Client: How does a small binder grip a surface where lysines and arginines crowd around a few hydrophobic side chains? My target is the bacterial large ribosomal subunit protein uL13.

Target sequence: MKTFVAKPHEVKRDWFVIDAKGKVLGRVASEVARRLRGKHKPEFTPHVDTGDYIVIINAADIVVTGNKAQDKKYFRHTTYPGGIRETNFEKLQERFPGRAIQKAVKGMLPKGPLGYAMIKKLKVYAGAEHPHTAQQPKPLDI

Starting minibinder, 78 residues: GIISERAWERILRLIRERAEEGNPVYAELYEIVKMLDPDESLENKMNWILVFIEDKSKSKQEEVGRKMEEIIEIDENQ

Co-folded model of the target and the binder:
Amino acid sequence: MKTFVAKPHEVKRDWFVIDAKGKVLGRVASEVARRLRGKHKPEFTPHVDTGDYIVIINAADIVVTGNKAQDKKYFRHTTYPGGIRETNFEKLQERFPGRAIQKAVKGMLPKGPLGYAMIKKLKVYAGAEHPHTAQQPKPLDI
Amino acid sequence: GIISERAWERILRLIRERAEEGNPVYAELYEIVKMLDPDESLENKMNWILVFIEDKSKSKQEEVGRKMEEIIEIDENQ
């Protein structure tokens, strides 16, 4: 038996595409974070980024359960003194589609440079089109 | 919410200038901007910046977030 330790420049990474339309935010974010961290791979090593690239399309159409569209709160900045207001998921998706996904995923990733490397592999698009066709991302149904 | 190229350029200039002045929050934002894929949409890049600002201490995020919102609101009102 040999002890496997992944080396960063030797990690092979796949590309996946997830259609977020109609999917529940928390479920998407959990699976995305797991794959960005590489926890799905046998070569997972805690201090090395072994994860894959994830493309999310139709991020504008992701859903939350129950009354969370109005009740789940986010902060927005304003130009006024004391300038932070609450907003909700519904309004956030209108102004910044995909931001809720990015926030939820970031909260599940390591802090610092390792987490930044994982964030770099997440590509979020509001609509159905993305510029990563050359990478031939594999569909992932979750 | 589409961020115009002009608004993005203003945000980049703000981040770079304040990072060069030694502001630690803007320096971190500048490192994030430099590592983002150039093929990403401006909206995706802006969302990352806003998410990173939201995670800072309230005193630090308030001023940085206010300046970002000023640029975004001007762009939305044109």

Consultant: It has to pair charges and cover nonpolar surface together. Every structure and binding effect here is inferred by computation, not observed. The starting model lays the binder's helix 3 against the target's Q102, K103 and K106, with helices 2 and 4 alongside. Each step is compared with the parent sequence, the best design so far.

Client: Take D37E with N47D. The binder's loop residue D37 pairs with target K123, while N47, in helix 3, hydrogen-bonds to target Q102 and the P97 backbone. Do these substitutions undermine the parent sequence?

Consultant: Yes, predicted binding drops sharply, and no reliable pose emerges. Aspartate lacks asparagine's side-chain hydrogen-bond donor, which may matter, but either substitution could be responsible.

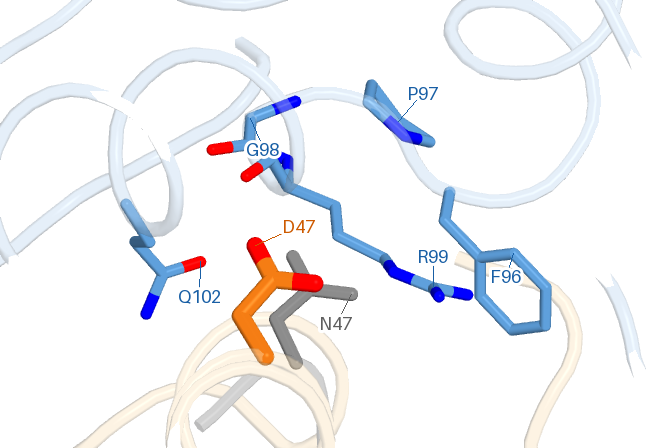
N47D, overlaid on the earlier pose near target P97, R99 and Q102, with the old side chain gray, the new one orange and target residues blue. Here and below, any dashes link polar atoms that lie close in one sampled model; only those that persist from model to model count as bonds in the text.

Client: Suppose E40Y and E54Q are present. Loop residue E40 forms a salt bridge with target K123, and E54, in helix 3, with target R99 and K103. Is this a poorer binder?

Consultant: Much poorer, by prediction. The model cannot place it with confidence. Removing two acids that face basic residues is a plausible cause, though their shares are unknown.

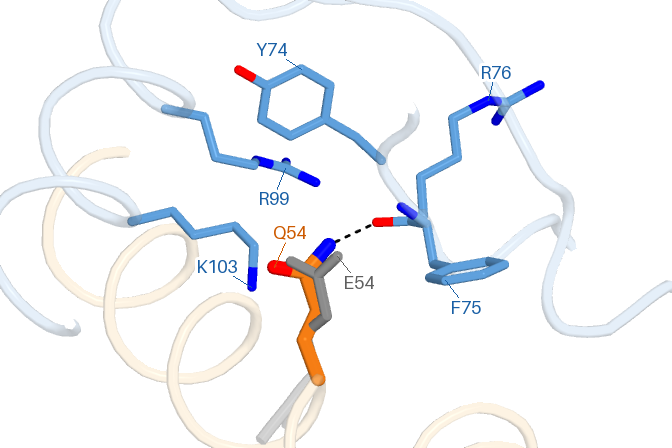
E54Q near target F75, R99 and K103.

Client: E69, in helix 4, lies against target H77 and T78 and pairs with R95. Which way does affinity move with E69N?

Consultant: Downward, in the prediction. Asparagine hydrogen-bonds to the target's H77 backbone but loses the salt bridge, apparently a poor trade.

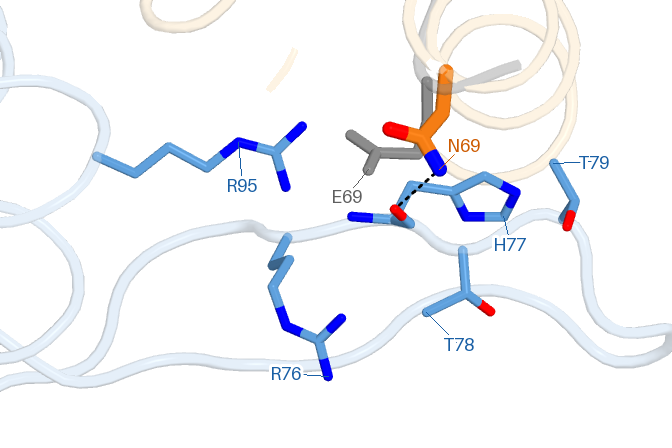
E69N near target H77, T78 and R95.

Client: Do D37R and E62D undermine the fit? D37 pairs with target K123, and E62, in helix 4, hydrogen-bonds to the backbone of target G82 and G83.

Consultant: Yes, severely in the model, which finds no dependable arrangement. Arginine might repel the target's lysine, or the shorter aspartate might fall short of that backbone.

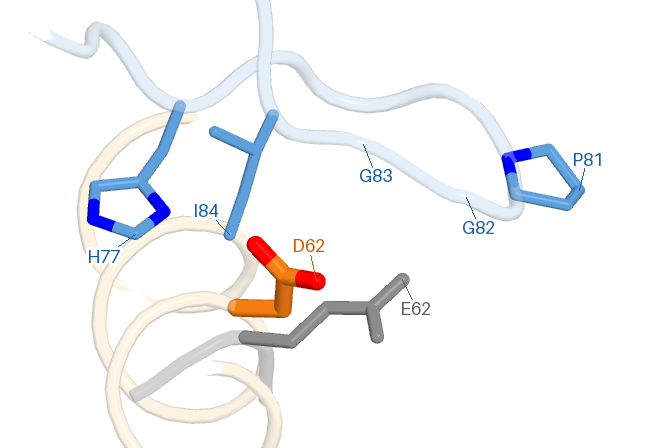
E62D, overlaid on the earlier pose near target G82 and G83.

Client: Suppose we have L50Y. This helix 3 leucine rests on target F96 and R99. Does binding weaken?

Consultant: No, it is predicted to strengthen, and this becomes the parent sequence. Tyrosine keeps target R99 and reaches H77 instead of F96; its broad ring probably suits those flat side chains. Nearby, binder N47 gains a hydrogen bond to target R99, while binder E54 loses its salt bridge to that arginine.

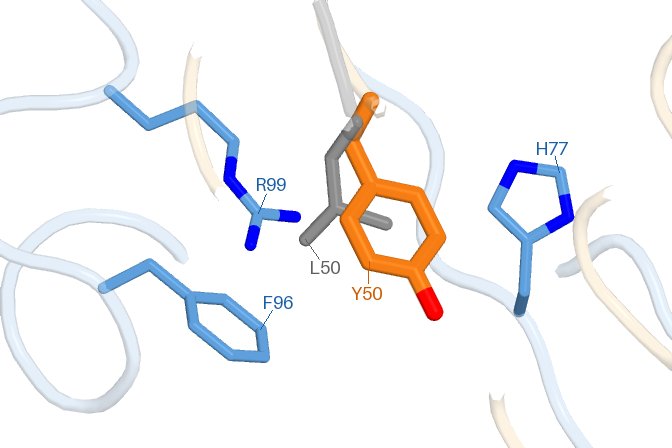
L50Y among target H77, F96 and R99.

Client: Where does affinity go with R13E, M68I and E69L? R13, in helix 1, and M68, in helix 4, have no lasting target contact; E69 lies against target H77 and T78.

Consultant: Far downward, as computed. Leucine keeps those neighbours, but binder Y50 loses target H77. Position 69 again loses its acid in a weaker design, although the other substitutions could disturb the binder itself.

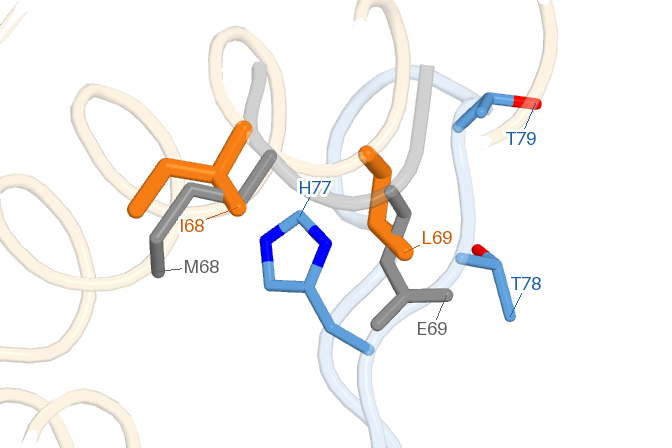
E69L and M68I near target H77, T78 and T79.

Client: What about I32R, E40S and N47D? I32, in helix 2, touches target Y116, E40 pairs with K123, and N47 hydrogen-bonds to R99 and Q102. Is the interface undermined?

Consultant: Yes, heavily, in the prediction, leaving no trustworthy pose. N47D now appears in two such designs, which casts suspicion on it without isolating it.

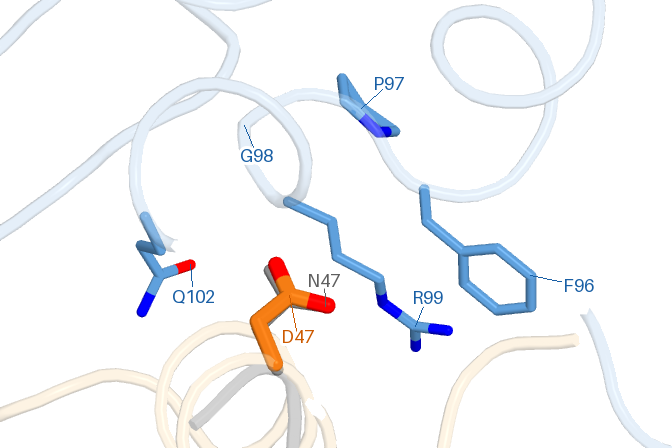
N47D, overlaid on the earlier pose near target R99 and Q102.

Client: Suppose D37G alone removes the side chain that pairs with target K123. Is the binder poorer?

Consultant: No, it is predicted to be about as good, so the parent sequence stays. Glycine makes no lasting contact, suggesting that this salt bridge is dispensable and that its loss alone would not explain the earlier drops.

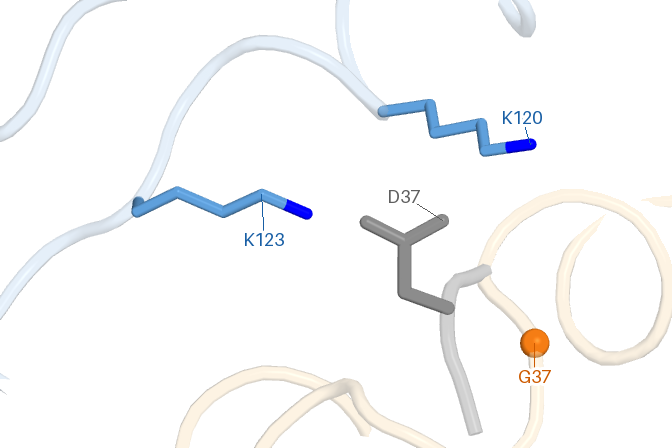
D37G near target K120 and K123.

Client: K58, in helix 4, only grazes target I84. Which direction does K58R take affinity?

Consultant: Nowhere; computed affinity stays about level, and we keep lysine. Arginine settles against target I84, but binder Q61 loses target H77, so the changes may cancel.

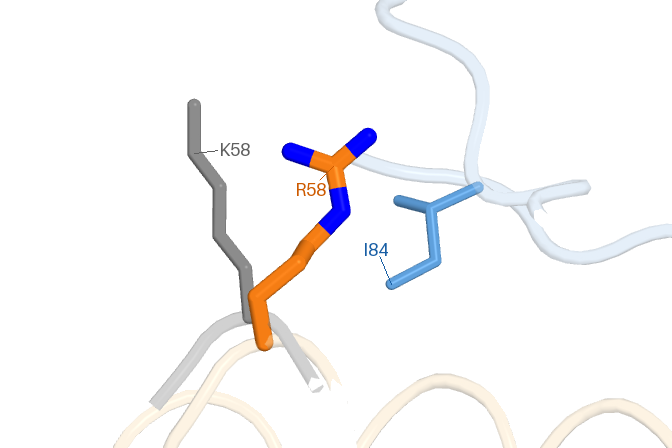
K58R beside target I84.

Client: Consider N44I with E54W. N44, in helix 3, hydrogen-bonds to the backbone of target V124, and E54 pairs with target K103. Do they undermine what works?

Consultant: Yes, the predicted loss is large. Tryptophan spreads across target Y74, F75, L92, R99 and K103, yet the salt bridge disappears, and isoleucine loses the hydrogen bond to V124. More contact apparently cannot replace those polar pairings.

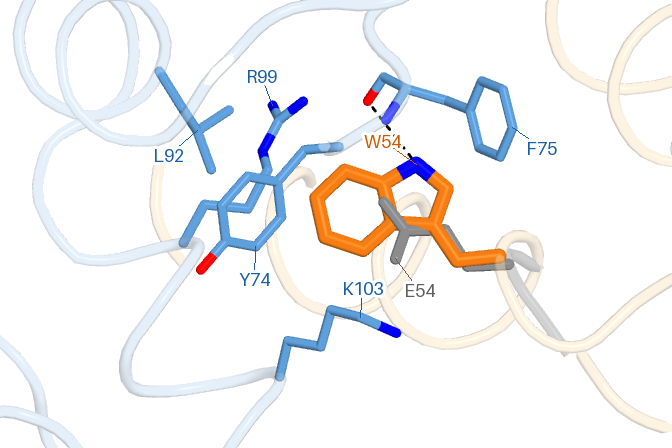
W54, from E54W, among target Y74, F75, L92, R99 and K103.

Client: Suppose L36F, E40L and G65A come together. L36, in helix 2, touches target K120, E40 pairs with K123, and G65, in helix 4, grazes H77. Is that poorer?

Consultant: No, predicted binding is about the same, and none is carried forward. Phenylalanine and leucine only brush the target, while alanine rests on its H77. Binder D39 picks up target K123, perhaps covering for the lost glutamate.

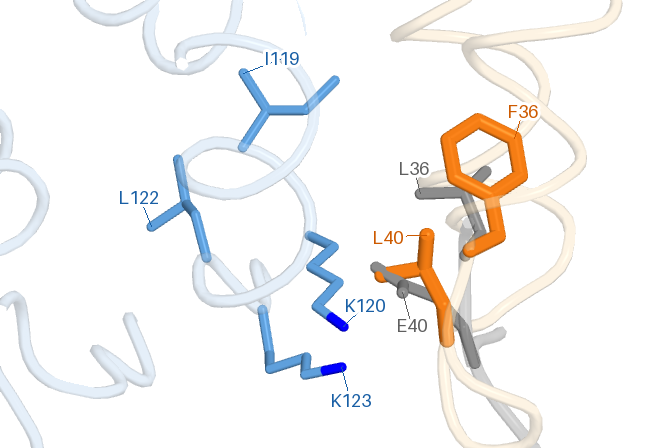
E40L and L36F near target I119, K120, L122 and K123.

Client: How does affinity move with E40N, I53L and E54D? E40 pairs with target K123, I53 in helix 3 skims H77, and E54 pairs with K103.

Consultant: Upward, by prediction, giving a new parent sequence. Aspartate preserves the salt bridge to target K103, asparagine and leucine touch the target only lightly, and binder D37 gains target K120. These contacts don't clearly explain the gain.

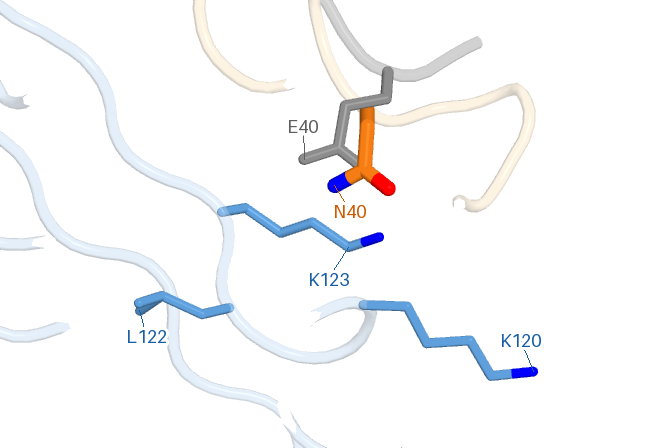
E40N near target K120, L122 and K123.

Client: Do L36A, N40I and R66V undermine that? L36 and N40 only brush the region around target K120, while R66, in helix 4, lies along target T79, Y80 and P81.

Consultant: Yes, greatly, in the model. Isoleucine reaches target K120, but alanine loses touch, valine hardly meets the target's loop, and binder M35 leaves target Y116 and A117. Lost packing on both flanks may be the cause.

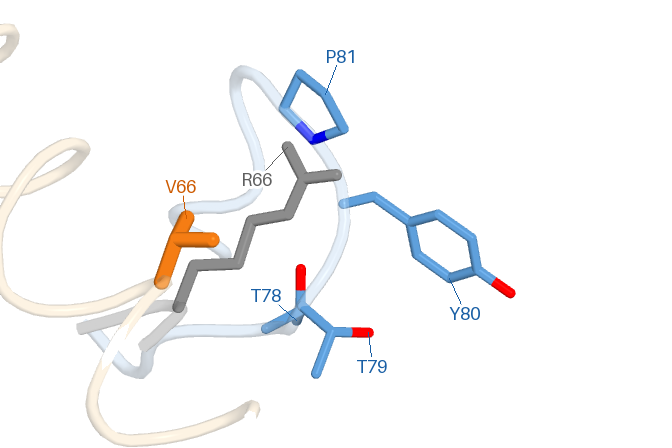
R66V near target T79, Y80 and P81.

Client: Suppose N44Q accompanies G65A. N44 bonds to the target's V124 backbone, and G65 skims target H77. Does the binder suffer?

Consultant: Yes, it is predicted to be far poorer. Glutamine keeps the hydrogen bond and adds target Y125, and alanine meets H77, so the contacts offer no explanation. G65A appeared earlier in a level result, which points tentatively to glutamine's extra length.

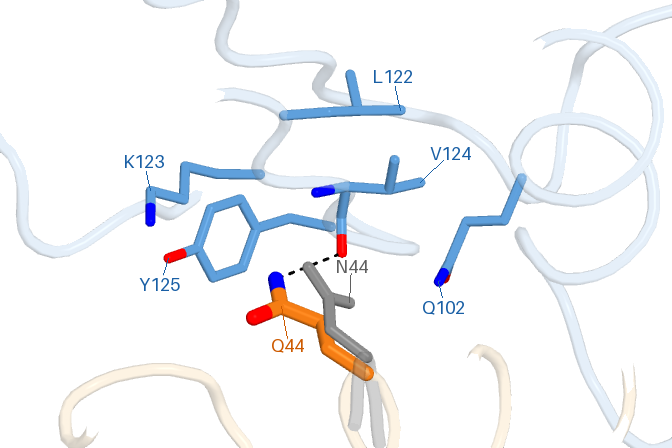
N44Q near target Q102, V124 and Y125.

Client: Which way with R66E alone, replacing the arginine that lies along target T79, Y80 and P81?

Consultant: Downward, as modelled. Like valine, glutamate only skims target T78 and T79, and binder E70 also loses T79. Arginine's reach seems useful here, even against a basic target.

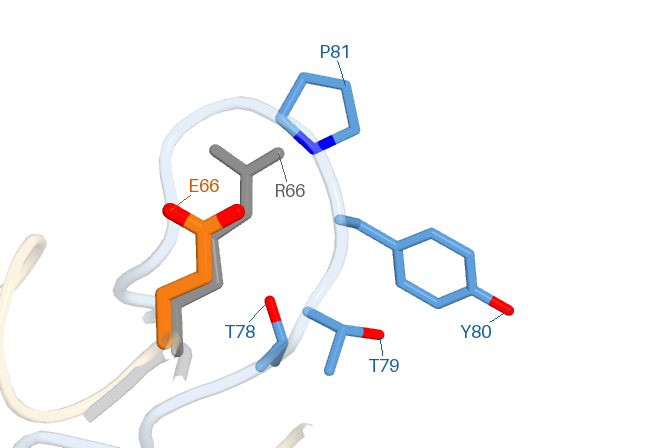
R66E near target T78, T79, Y80 and P81.

Client: Do Y50L and G65A undermine the parent sequence? Y50 rests on target H77 and R99, and G65 grazes H77.

Consultant: No, they build on it: predicted binding improves, and both are kept. The pose shifts, placing leucine among target F89, L92, Q93, F96 and R99, and alanine against N88 and F89. Tyrosine was preferred earlier, so the best side chain at position 50 apparently depends on the surrounding sequence and pose. Neither substitution earns the credit alone.

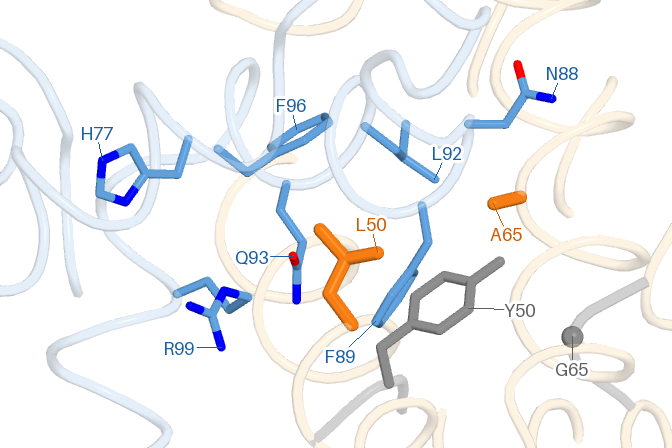
Y50L and G65A near target N88, F89, L92 and F96.

Client: Which design is best overall?

Consultant: That one. It carries E40N, I53L, E54D and G65A, and is predicted to bind far better than the start, with a confidently modelled interface.

Final sequence: GIISERAWERILRLIRERAEEGNPVYAELYEIVKMLDPDNSLENKMNWILVFLDDKSKSKQEEVARKMEEIIEIDENQ

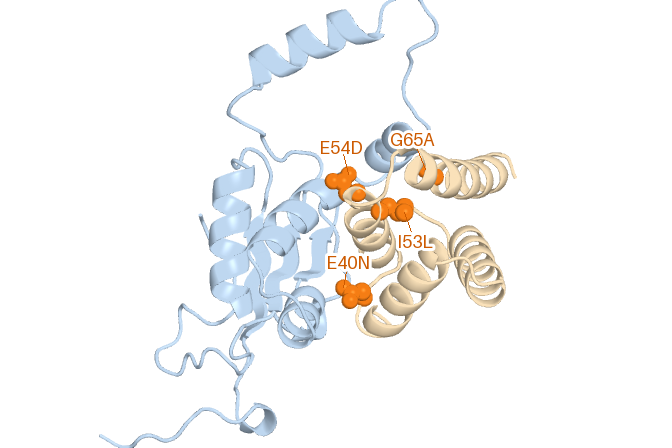
The final complex, with the target pale blue, the binder pale orange and side chains that differ from the start as orange spheres.

Client: So what does this target want?

Consultant: The predictions favor a helix 3 that mixes hydrophobic packing with short polar side chains. Binder W48, V51 and F52 cover the target's Q102, K103, K106, Y116 and I119, with M35 alongside, though none of those binder positions was varied. In the final pose, leucines at binder positions 50 and 53 and alanine at 65 meet the patch around target F89.

They also favor asparagine at binder position 44 for the target's V124 backbone and at 47 for Q102, and acids at 54 for target K103 and at 69 for R95. Much of that evidence comes from combined substitutions. Binder E62 and R66 end up against target N88, though their variants were assessed only before the shift.

Binder positions 37, 40 and 58 look more forgiving. The predictions discourage removing the acid at 69, shortening R66, and giving up polar pairings at 44, 47 or 54, even when the replacement covers more of the target.